# Designing a minibinder for a Halohasta universal stress protein

The target is a nucleotide-binding universal stress protein of the UspA family, from Halohasta.

Target sequence: MVVLAAISDADTDEQILAEAVKLADAFDDELHVVHVRSYDSLSDTEQDATDKTVKQQTKAIAAAAVEDVDRSVVPVGLIGQPAAEILEYAEEIDTRYLVIGGQKRSPVGKALFGSTTQKVLLGAERPVVTVMG

Starting binder: GASDEIIEILSEYFPDRFVPVDIGSEDFESSLANAKKKGKRPLVVVLLDEPLSEETLERLKNARKKGIQILIIVRKDSDDLVKVLIALEEN

Computed backbone of the complex, before any changes:
């Protein structure tokens, strides 16, 4: 089975990765780290590129995030609606635990995590671990 | 408490799909029954701010056996995540 970590190219990625590494090591699982970009987020140059090229660039972002991780990791780059792509990939690879970020700290004003995380939790068939903090 | 606030937020996120239930709540079993009565799915919420009691771990194992969805919320400085999830995966 696989532990899947979803990162957003943000400060909270380190916390997500730290917990995902602990889980992958404890279960002797593969660790996959996915980053997703929407077409709306692409620059003009990237919009002219092929989907294959943009996926490789997105994979490079995931690979950079894990360059200091002391174990094997499979970096994954996807294009599409982030929650939908994460959920589809999680089922494809037989995910044990899906590790996703929350907000940097627990907010007082009725927000726990962003819309991508909300949509992932709504559609997940796998247990979800959120990292707060 | 902080768990009550988190449960309230989750209830607002998922008004039609889930009934969030704190694994450590005094009314845990009645809350699960109420979710089913309303035709909604329970969402078992585990806040790993402190070690889980033996009773709480047993609740979590039973929820897993019943196919109830589990959301685990961990702080970055918690040491308990692996221990809890190993226990959850055991029969």
């Amino acid at each position: 089975m696989v532990v899947l970590a979803a990162i957003s190219d943000a400060d909270t990625d380190e916390q997500i990765l730290a917990e995902a590494v602990k889980l992958a090591d404890a279960f002797d699982d593969e660790l996959h780290v996915v980053h997703v970009r929407s077409y709306d987020s692409l620059s003009d140059t990237e919009q002219d590129a092929t989907d294959k090229t943009v996926k490789q660039q997105t994979k490079a972002i995931a690979a950079a995030a894990v360059e200091d991780v002391d174990r094997s990791v499979v970096p994954v780059g996807l294009i599409g609606q982030p929650a939908a792509e994460i959920l589809e990939y999680a089922e494809e690879i037989d995910t044990r635990y899906l590790v996703i970020g929350g907000q940097k700290r627990s907010p007082v004003g009725k927000a726990l995590f962003g819309s991508t995380t909300q949509k992932v939790l709504l559609g997940a068939e796998r247990p979800v671990v959120t990292v707060m903090g | 408490g902080a768990s009550d606030e988190i449960i309230e937020i989750l209830s607002e996120y998922f008004p039609d799909r889930f009934v969030p239930v704190d694994i450590g709540s005094e009314d845990f079993e009645s809350s699960l029954a109420n979710a089913k009565k309303k035709g909604k799915r329970p969402l078992v919420v585990v806040l790993l701010d402190e070690p889980l009691s033996e009773e709480t771990l047993e609740r979590l194992k039973n929820a897993r056996k019943k196919g109830i969805q589990i959301l685990i919320i961990v702080r970055k400085d918690s040491d308990d995540l692996v221990k809890v999830l190993i226990a959850l995966e055991e029969n």

All structures here come from computer models, and every effect on binding is predicted from them rather than measured.

## The pairing strand, its loop and the flanking helices

Q: Is the binder with isoleucine in place of Leu71 predicted to bind the target more strongly?

A: No, it appears to bind more weakly in the model. Leu71, on the binder strand that pairs with the target's sheet, touches target Leu121, Val128 and Thr130. Isoleucine reaches only Leu121, perhaps because branching closer to the backbone fits this spot less well. The starting binder remains the working design.

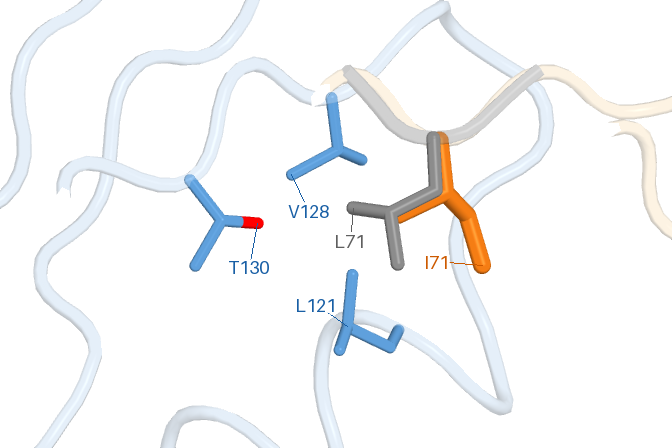
Isoleucine in place of binder Leu71 near target Leu121, Val128 and Thr130, with the old side chain gray, the new one orange and target residues blue. These views use one predicted model apiece and draw its polar contacts as dashes; only those that persist from model to model count as bonds in the text.

Q: What's the likely effect of proline in place of Lys76?

A: Likely a gain in predicted binding. In the loop after the strand, Lys76 touches target Gln15 and forms a backbone hydrogen bond with target Met132. Proline gives up that bond but rests against target Gln15, Val131, Met132 and Gly133. Its ring may steady the loop while widening the contact. This mutant becomes the working design.

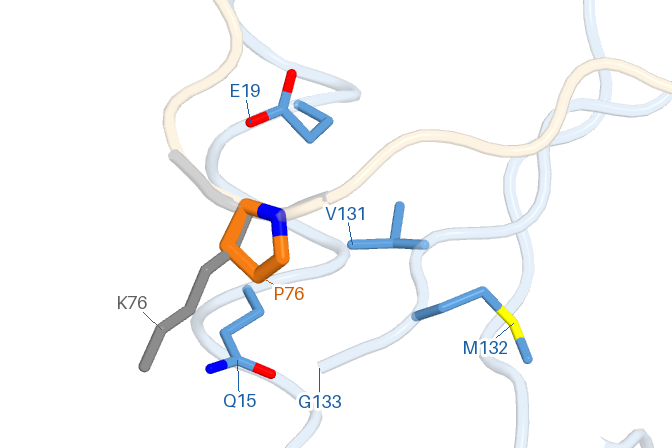
Proline in place of binder Lys76, with target Gln15, Glu19, Val131, Met132 and Gly133.

Q: Does binding survive phenylalanine in place of Tyr13, glutamine in place of Asp77 and serine in place of Ile86 intact?

A: No, it is predicted to weaken. In the binder's first helix, Phe13 still meets target Phe113 and Gln118 but lacks the hydroxyl that bonded to Phe113's backbone. Loop position 77 loses its backbone hydrogen bond to target Glu19, and Ser86, in the fourth helix, only grazes target Phe27. Any of these losses could matter, and the mutant is set aside.

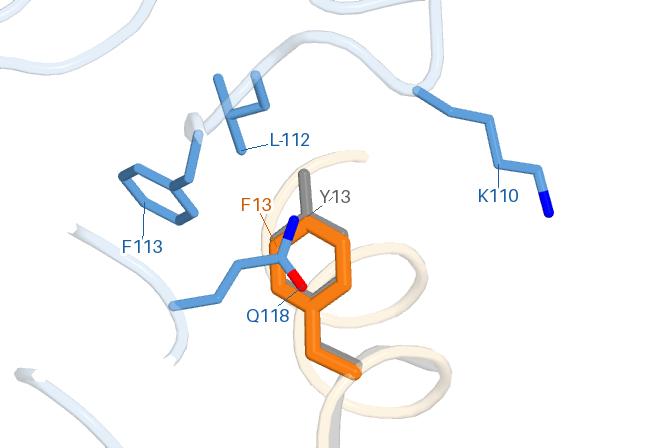
Phenylalanine in place of binder Tyr13, with target Lys110, Leu112, Phe113 and Gln118.

Q: Is the mutant with leucine in place of Ile9 and valine in place of Ile72 predicted to bind more strongly?

A: No, its modelled binding is weaker. Leu9, in the first helix, keeps contact with target Leu112 but loses target Lys110. Val72 preserves both the strand pairing and the contact with target Val129, though it offers less nonpolar surface. Neither mutation can be singled out, and neither is kept.

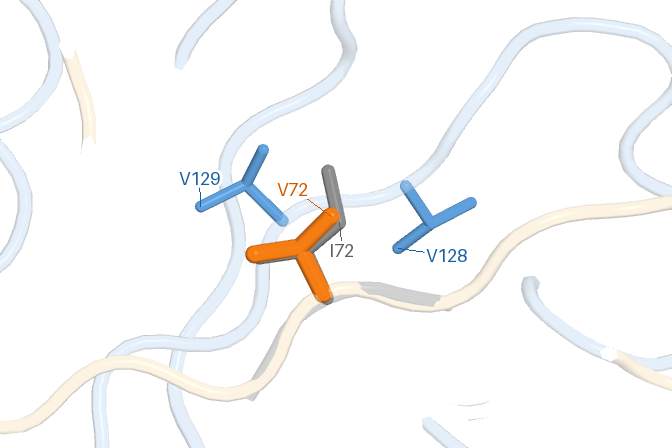
Valine in place of binder Ile72, with target Val128 and Val129.

Q: What's the likely effect of methionine in place of Tyr13, threonine in place of Ile70 and glutamine in place of Pro76?

A: Likely a loss in predicted binding. Met13 adds contact with target Leu112 but loses the hydrogen bond to target Phe113, while Thr70 keeps its backbone pairing with target Val128. Gln76 trades proline's broad contact for hydrogen bonds to target Gln15 and Met132. These apparently fail to offset the losses, and the working design stands.

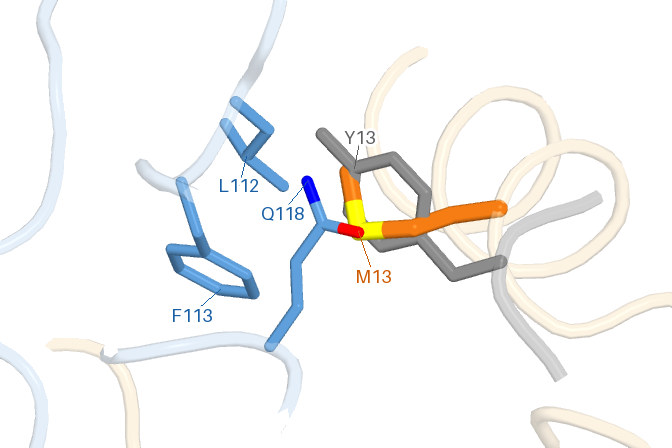
Methionine in place of binder Tyr13, with target Leu112, Phe113 and Gln118.

Q: Does binding survive glutamate in place of Ile6 and arginine in place of Leu81 intact?

A: No, it is predicted to weaken greatly. In the first helix, Glu6 gains a salt bridge to target Arg105 where isoleucine had no stable contact. In the fourth, Leu81 lay against target Leu23 and Val129, whereas arginine finds no lasting partner. A charge at this nonpolar patch is the probable cost. Both mutations are dropped.

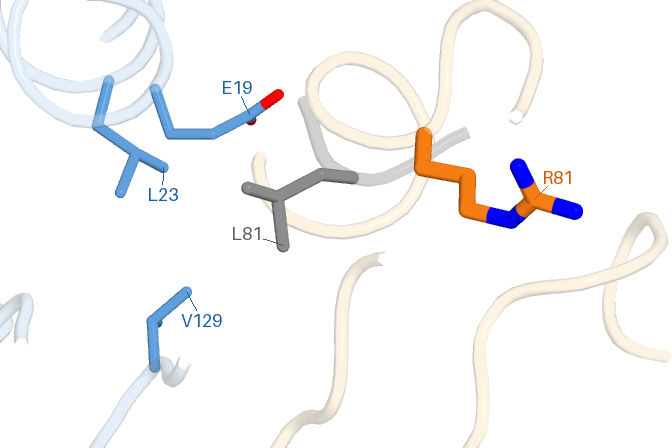
Arginine in place of binder Leu81, with target Glu19, Leu23 and Val129.

Q: Is the mutant with asparagine in place of Ile72 and histidine in place of Pro76 predicted to bind more strongly?

A: No, it is expected to bind far more weakly. Asn72 keeps the strand pairing and adds a hydrogen bond to the backbone of target Val128, but puts a polar amide against nonpolar target Val129. His76 loses proline's contacts and merely brushes target Glu19. Both may contribute, and neither is kept.

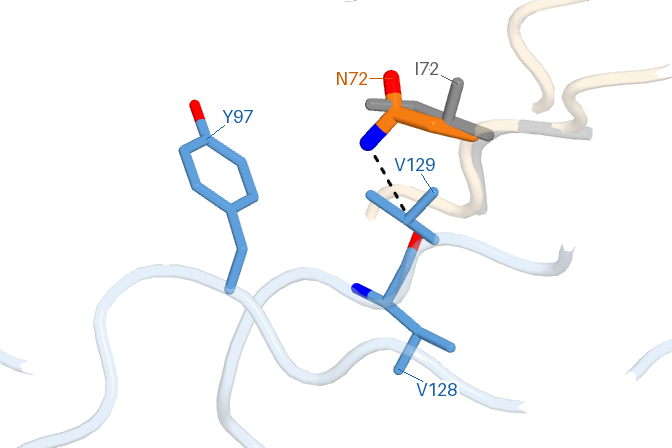
Asparagine in place of binder Ile72, with target Tyr97, Val128 and Val129.

Q: What's the likely effect of proline in place of Ile72?

A: Likely a large loss in predicted binding. Ile72 pairs through its backbone with target Val128 and Thr130. Proline has no amide hydrogen to donate, and the bond to Val128 disappears, as does the neighboring one from binder Ile70. The strand pairing seems to fray, so Ile72 stays.

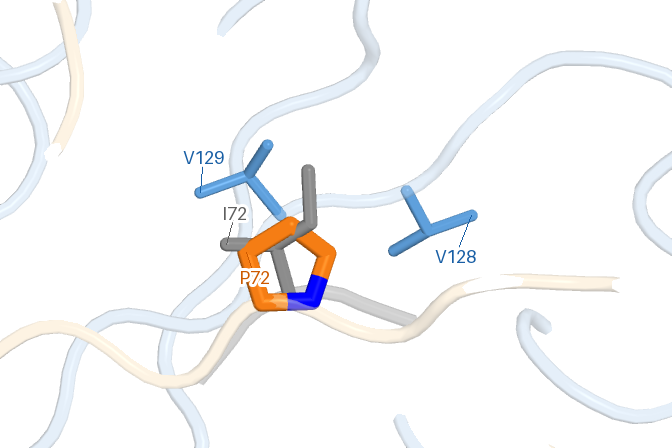
Proline in place of binder Ile72, with target Val128 and Val129.

## The fourth helix and other contact sites

Q: Does binding survive valine in place of Ile6, glutamate in place of Arg75 and alanine in place of Leu85 intact?

A: Yes, and it is predicted to improve. Val6 gains contact with target Leu112, while loop residue Glu75, like the arginine before it, hardly meets the target. Ala85 loses target Leu23 but stays against target Phe27 and Tyr97, and its backbone now hydrogen-bonds to Tyr97. A smaller side chain may let the helix settle better, though no single mutation can take the credit. All three enter the working design.

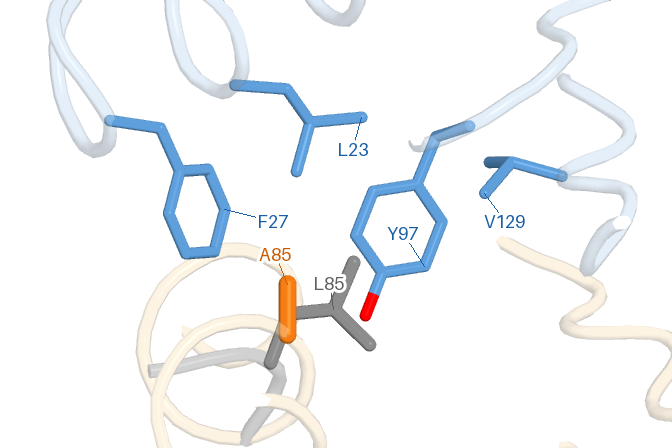
Alanine in place of binder Leu85, with target Leu23, Phe27, Tyr97 and Val129.

Q: Is the mutant with alanine in place of Leu71, lysine in place of Leu81 and glycine in place of Ala85 predicted to bind more strongly?

A: No, its computed binding is far weaker. The model cannot place this binder reliably, so its contacts are unknown. Plausibly, alanine removes bulk that met target Phe113, Leu121, Val128 and Thr130, lysine brings charge to target Leu23 and Val129, and glycine loosens the helix. The mutant is discarded.

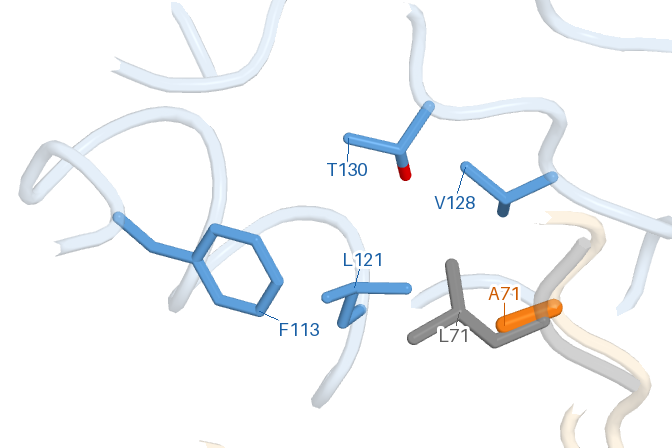
Alanine in place of binder Leu71, with target Phe113, Leu121, Val128 and Thr130.

Q: What's the likely effect of phenylalanine in place of Leu81 and lysine in place of Ile86?

A: Likely a loss in predicted binding. Phe81 touches target Glu19, Leu23 and Val129 just as leucine did, and Lys86 keeps target Phe27 while adding Ala26. These contacts do not explain the loss, though the ring's bulk or the new charge may fit poorly. The working design is unchanged.

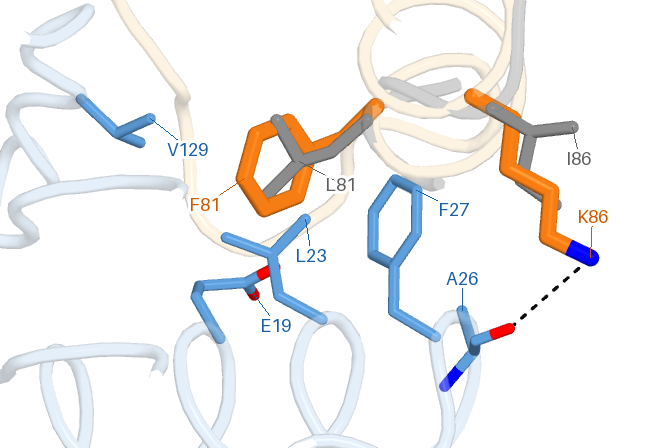
Phenylalanine in place of binder Leu81 and lysine in place of binder Ile86, with target Glu19, Leu23, Ala26, Phe27 and Val129.

Q: Does binding survive arginine in place of Leu81 and threonine in place of Ile86 intact?

A: No, it is expected to weaken sharply. Arg81 leaves target Leu23 and Val129 and only skims Glu19, despite their opposite charges. Thr86 loses target Phe27. The mutant is dropped, adding to the evidence against a positive charge at binder position 81, although that change never comes alone.

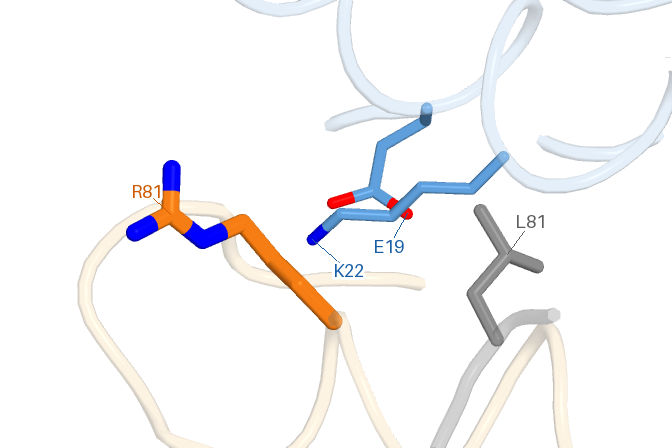
Arginine in place of binder Leu81, with the old binder overlaid on the new pose beside target Glu19 and Lys22.

## Around the first helix and the edges of the interface

Q: Is the mutant with leucine in place of Phe14 and glycine in place of Asp77 predicted to bind more strongly?

A: No, it appears comparable in the model. Phe14, just after the first helix, lies against target Gln118, Leu121 and Leu122, whereas leucine only grazes Leu122. Gly77 keeps the backbone bond to target Glu19. New contacts from binder Pro15 to target Leu122 and binder Pro76 to target Val131 may compensate. Neither mutation is adopted.

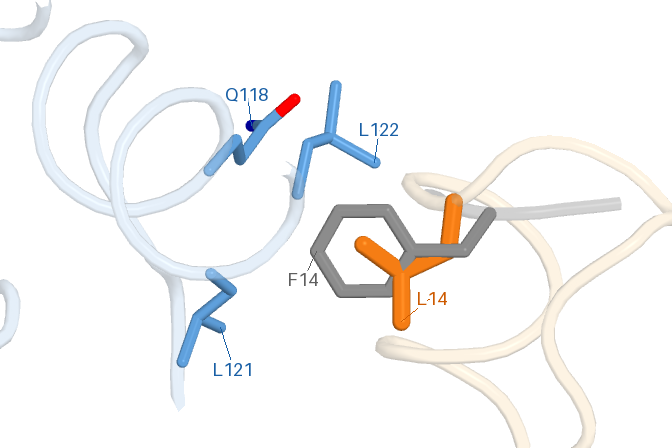
Leucine in place of binder Phe14, with target Gln118, Leu121 and Leu122.

Q: What's the likely effect of leucine in place of Phe18 and glutamate in place of Val74?

A: Likely no real change in predicted binding. Leu18, on the first strand, still reaches target Leu122. Glu74 retains the backbone pairing with target Thr130 and Met132 and adds contact with target Val129, which may balance its charge sitting near target Glu19. The working design stands.

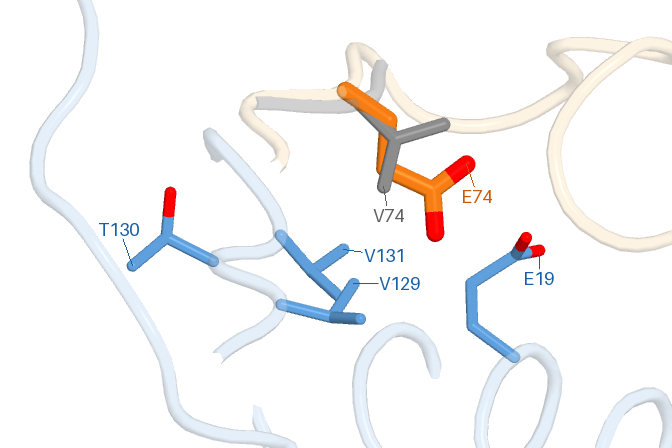
Glutamate in place of binder Val74, with target Glu19, Val129, Thr130 and Val131.

Q: Does binding survive tyrosine in place of Glu5 and lysine in place of Arg17 intact?

A: Yes, it is predicted to stay intact. Glu5, early in the first helix, scarcely reaches target Arg105, while tyrosine hydrogen-bonds to the backbone of target Gly109. Loop residue Lys17 touches target Leu122 as arginine did. The new bond brings no evident net benefit, and the mutant is not carried forward.

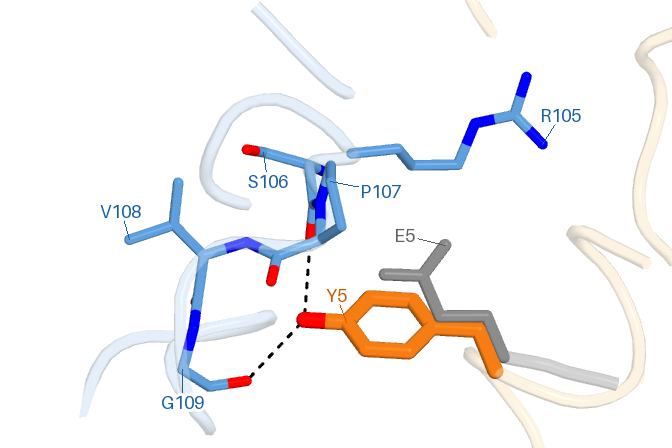
Tyrosine in place of binder Glu5, with the target stretch from Arg105 to Gly109.

Q: Is the mutant with aspartate in place of Glu5 predicted to bind more strongly?

A: No, its modelled binding is comparable. The shorter acid makes no lasting contact, but glutamate's slight brush with target Arg105 probably left little to lose. Glu5 stays.

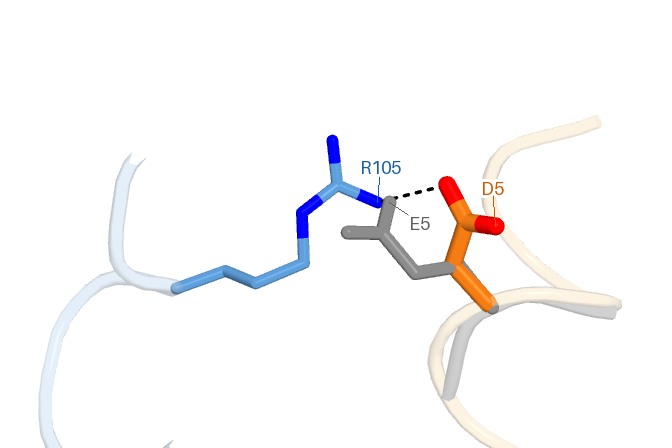
Aspartate in place of binder Glu5, with target Arg105.

Q: What's the likely effect of isoleucine in place of Glu8?

A: Likely no real change in computed binding. Glu8, in the first helix, forms a salt bridge with target Lys110, and isoleucine puts no stable contact in its place. Surface salt bridges compete with water, which may be why this one seems dispensable. The working design keeps Glu8.

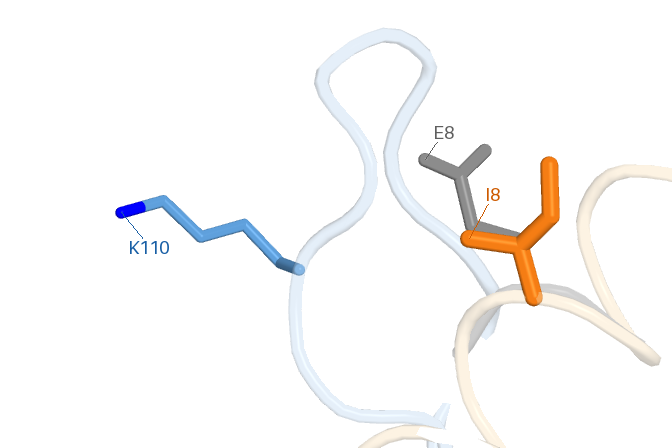
Isoleucine in place of binder Glu8, with target Lys110.

Q: Does binding survive leucine in place of Gln69 and methionine in place of Glu89 intact?

A: Yes, and it is expected to improve. Just before the pairing strand, Leu69 trades hydrogen bonds to the backbone of target Ala124 and Arg126 for nonpolar contact with Ala124. In the fourth helix, Met89 gives up a salt bridge to target Arg96 and a hydrogen bond to target Tyr97, but still touches both, keeps target Phe27 and reaches Pro127. Binder Glu75 also gains a salt bridge to target Arg105. Burying more nonpolar surface may explain the gain, though the mutations' shares are unknown. Both are kept.

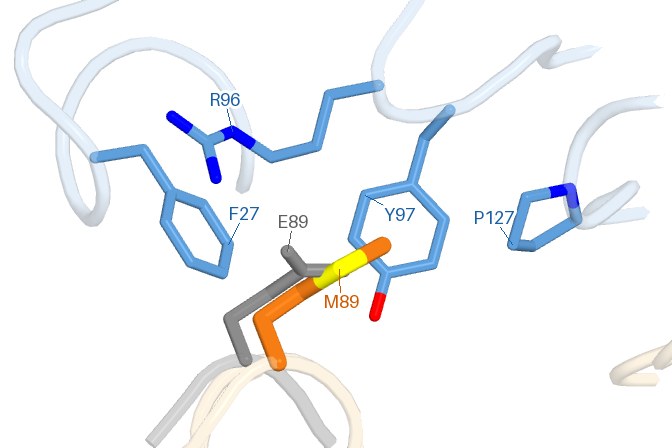
Methionine in place of binder Glu89, with target Phe27, Arg96, Tyr97 and Pro127.

## The whole interface

The best design overall carries Val6, Leu69, Glu75, Pro76, Ala85 and Met89, and is predicted to bind far more strongly than the starting binder, with a confidently modelled interface.

Final binder: GASDEVIEILSEYFPDRFVPVDIGSEDFESSLANAKKKGKRPLVVVLLDEPLSEETLERLKNARKKGILILIIVEPDSDDLVKVAIALMEN

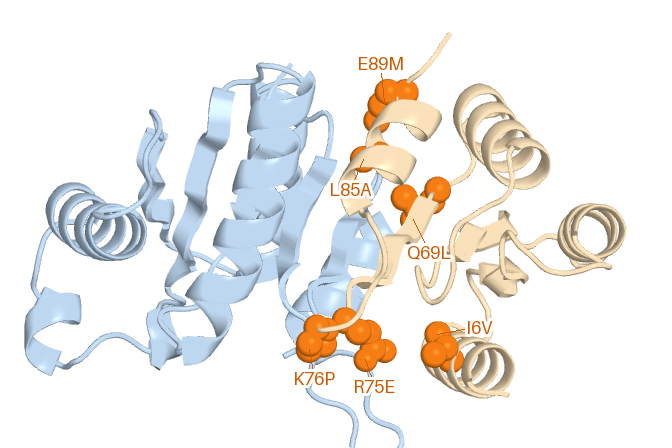
The final complex, with the target pale blue, the binder pale orange and side chains that differ from the start as orange spheres.

The predictions favor a binder strand whose positions 70, 72 and 74 pair with the backbone of target Val128, Thr130 and Met132. They prefer leucine at binder position 71, isoleucine at 72 and proline at loop position 76.

On one side, binder Val6, Ile9, Leu10 and Tyr13 cover the target loop around Leu112 and Phe113, and mutants replacing Ile9 or Tyr13 alongside other residues fare worse. On the other, the models favor binder Leu81 against target Leu23 and Val129, with small Ala85 and nonpolar Ile86 and Met89 around target Phe27, though this evidence comes from combined mutations. Binder positions 5, 8, 14, 17, 18 and 74 tolerate the substitutions tried.

The predictions argue most strongly against proline at binder position 72 and positive charge at 81. With less certainty, they also discourage a polar side chain at 72 or 86, and giving up the loop proline at 76.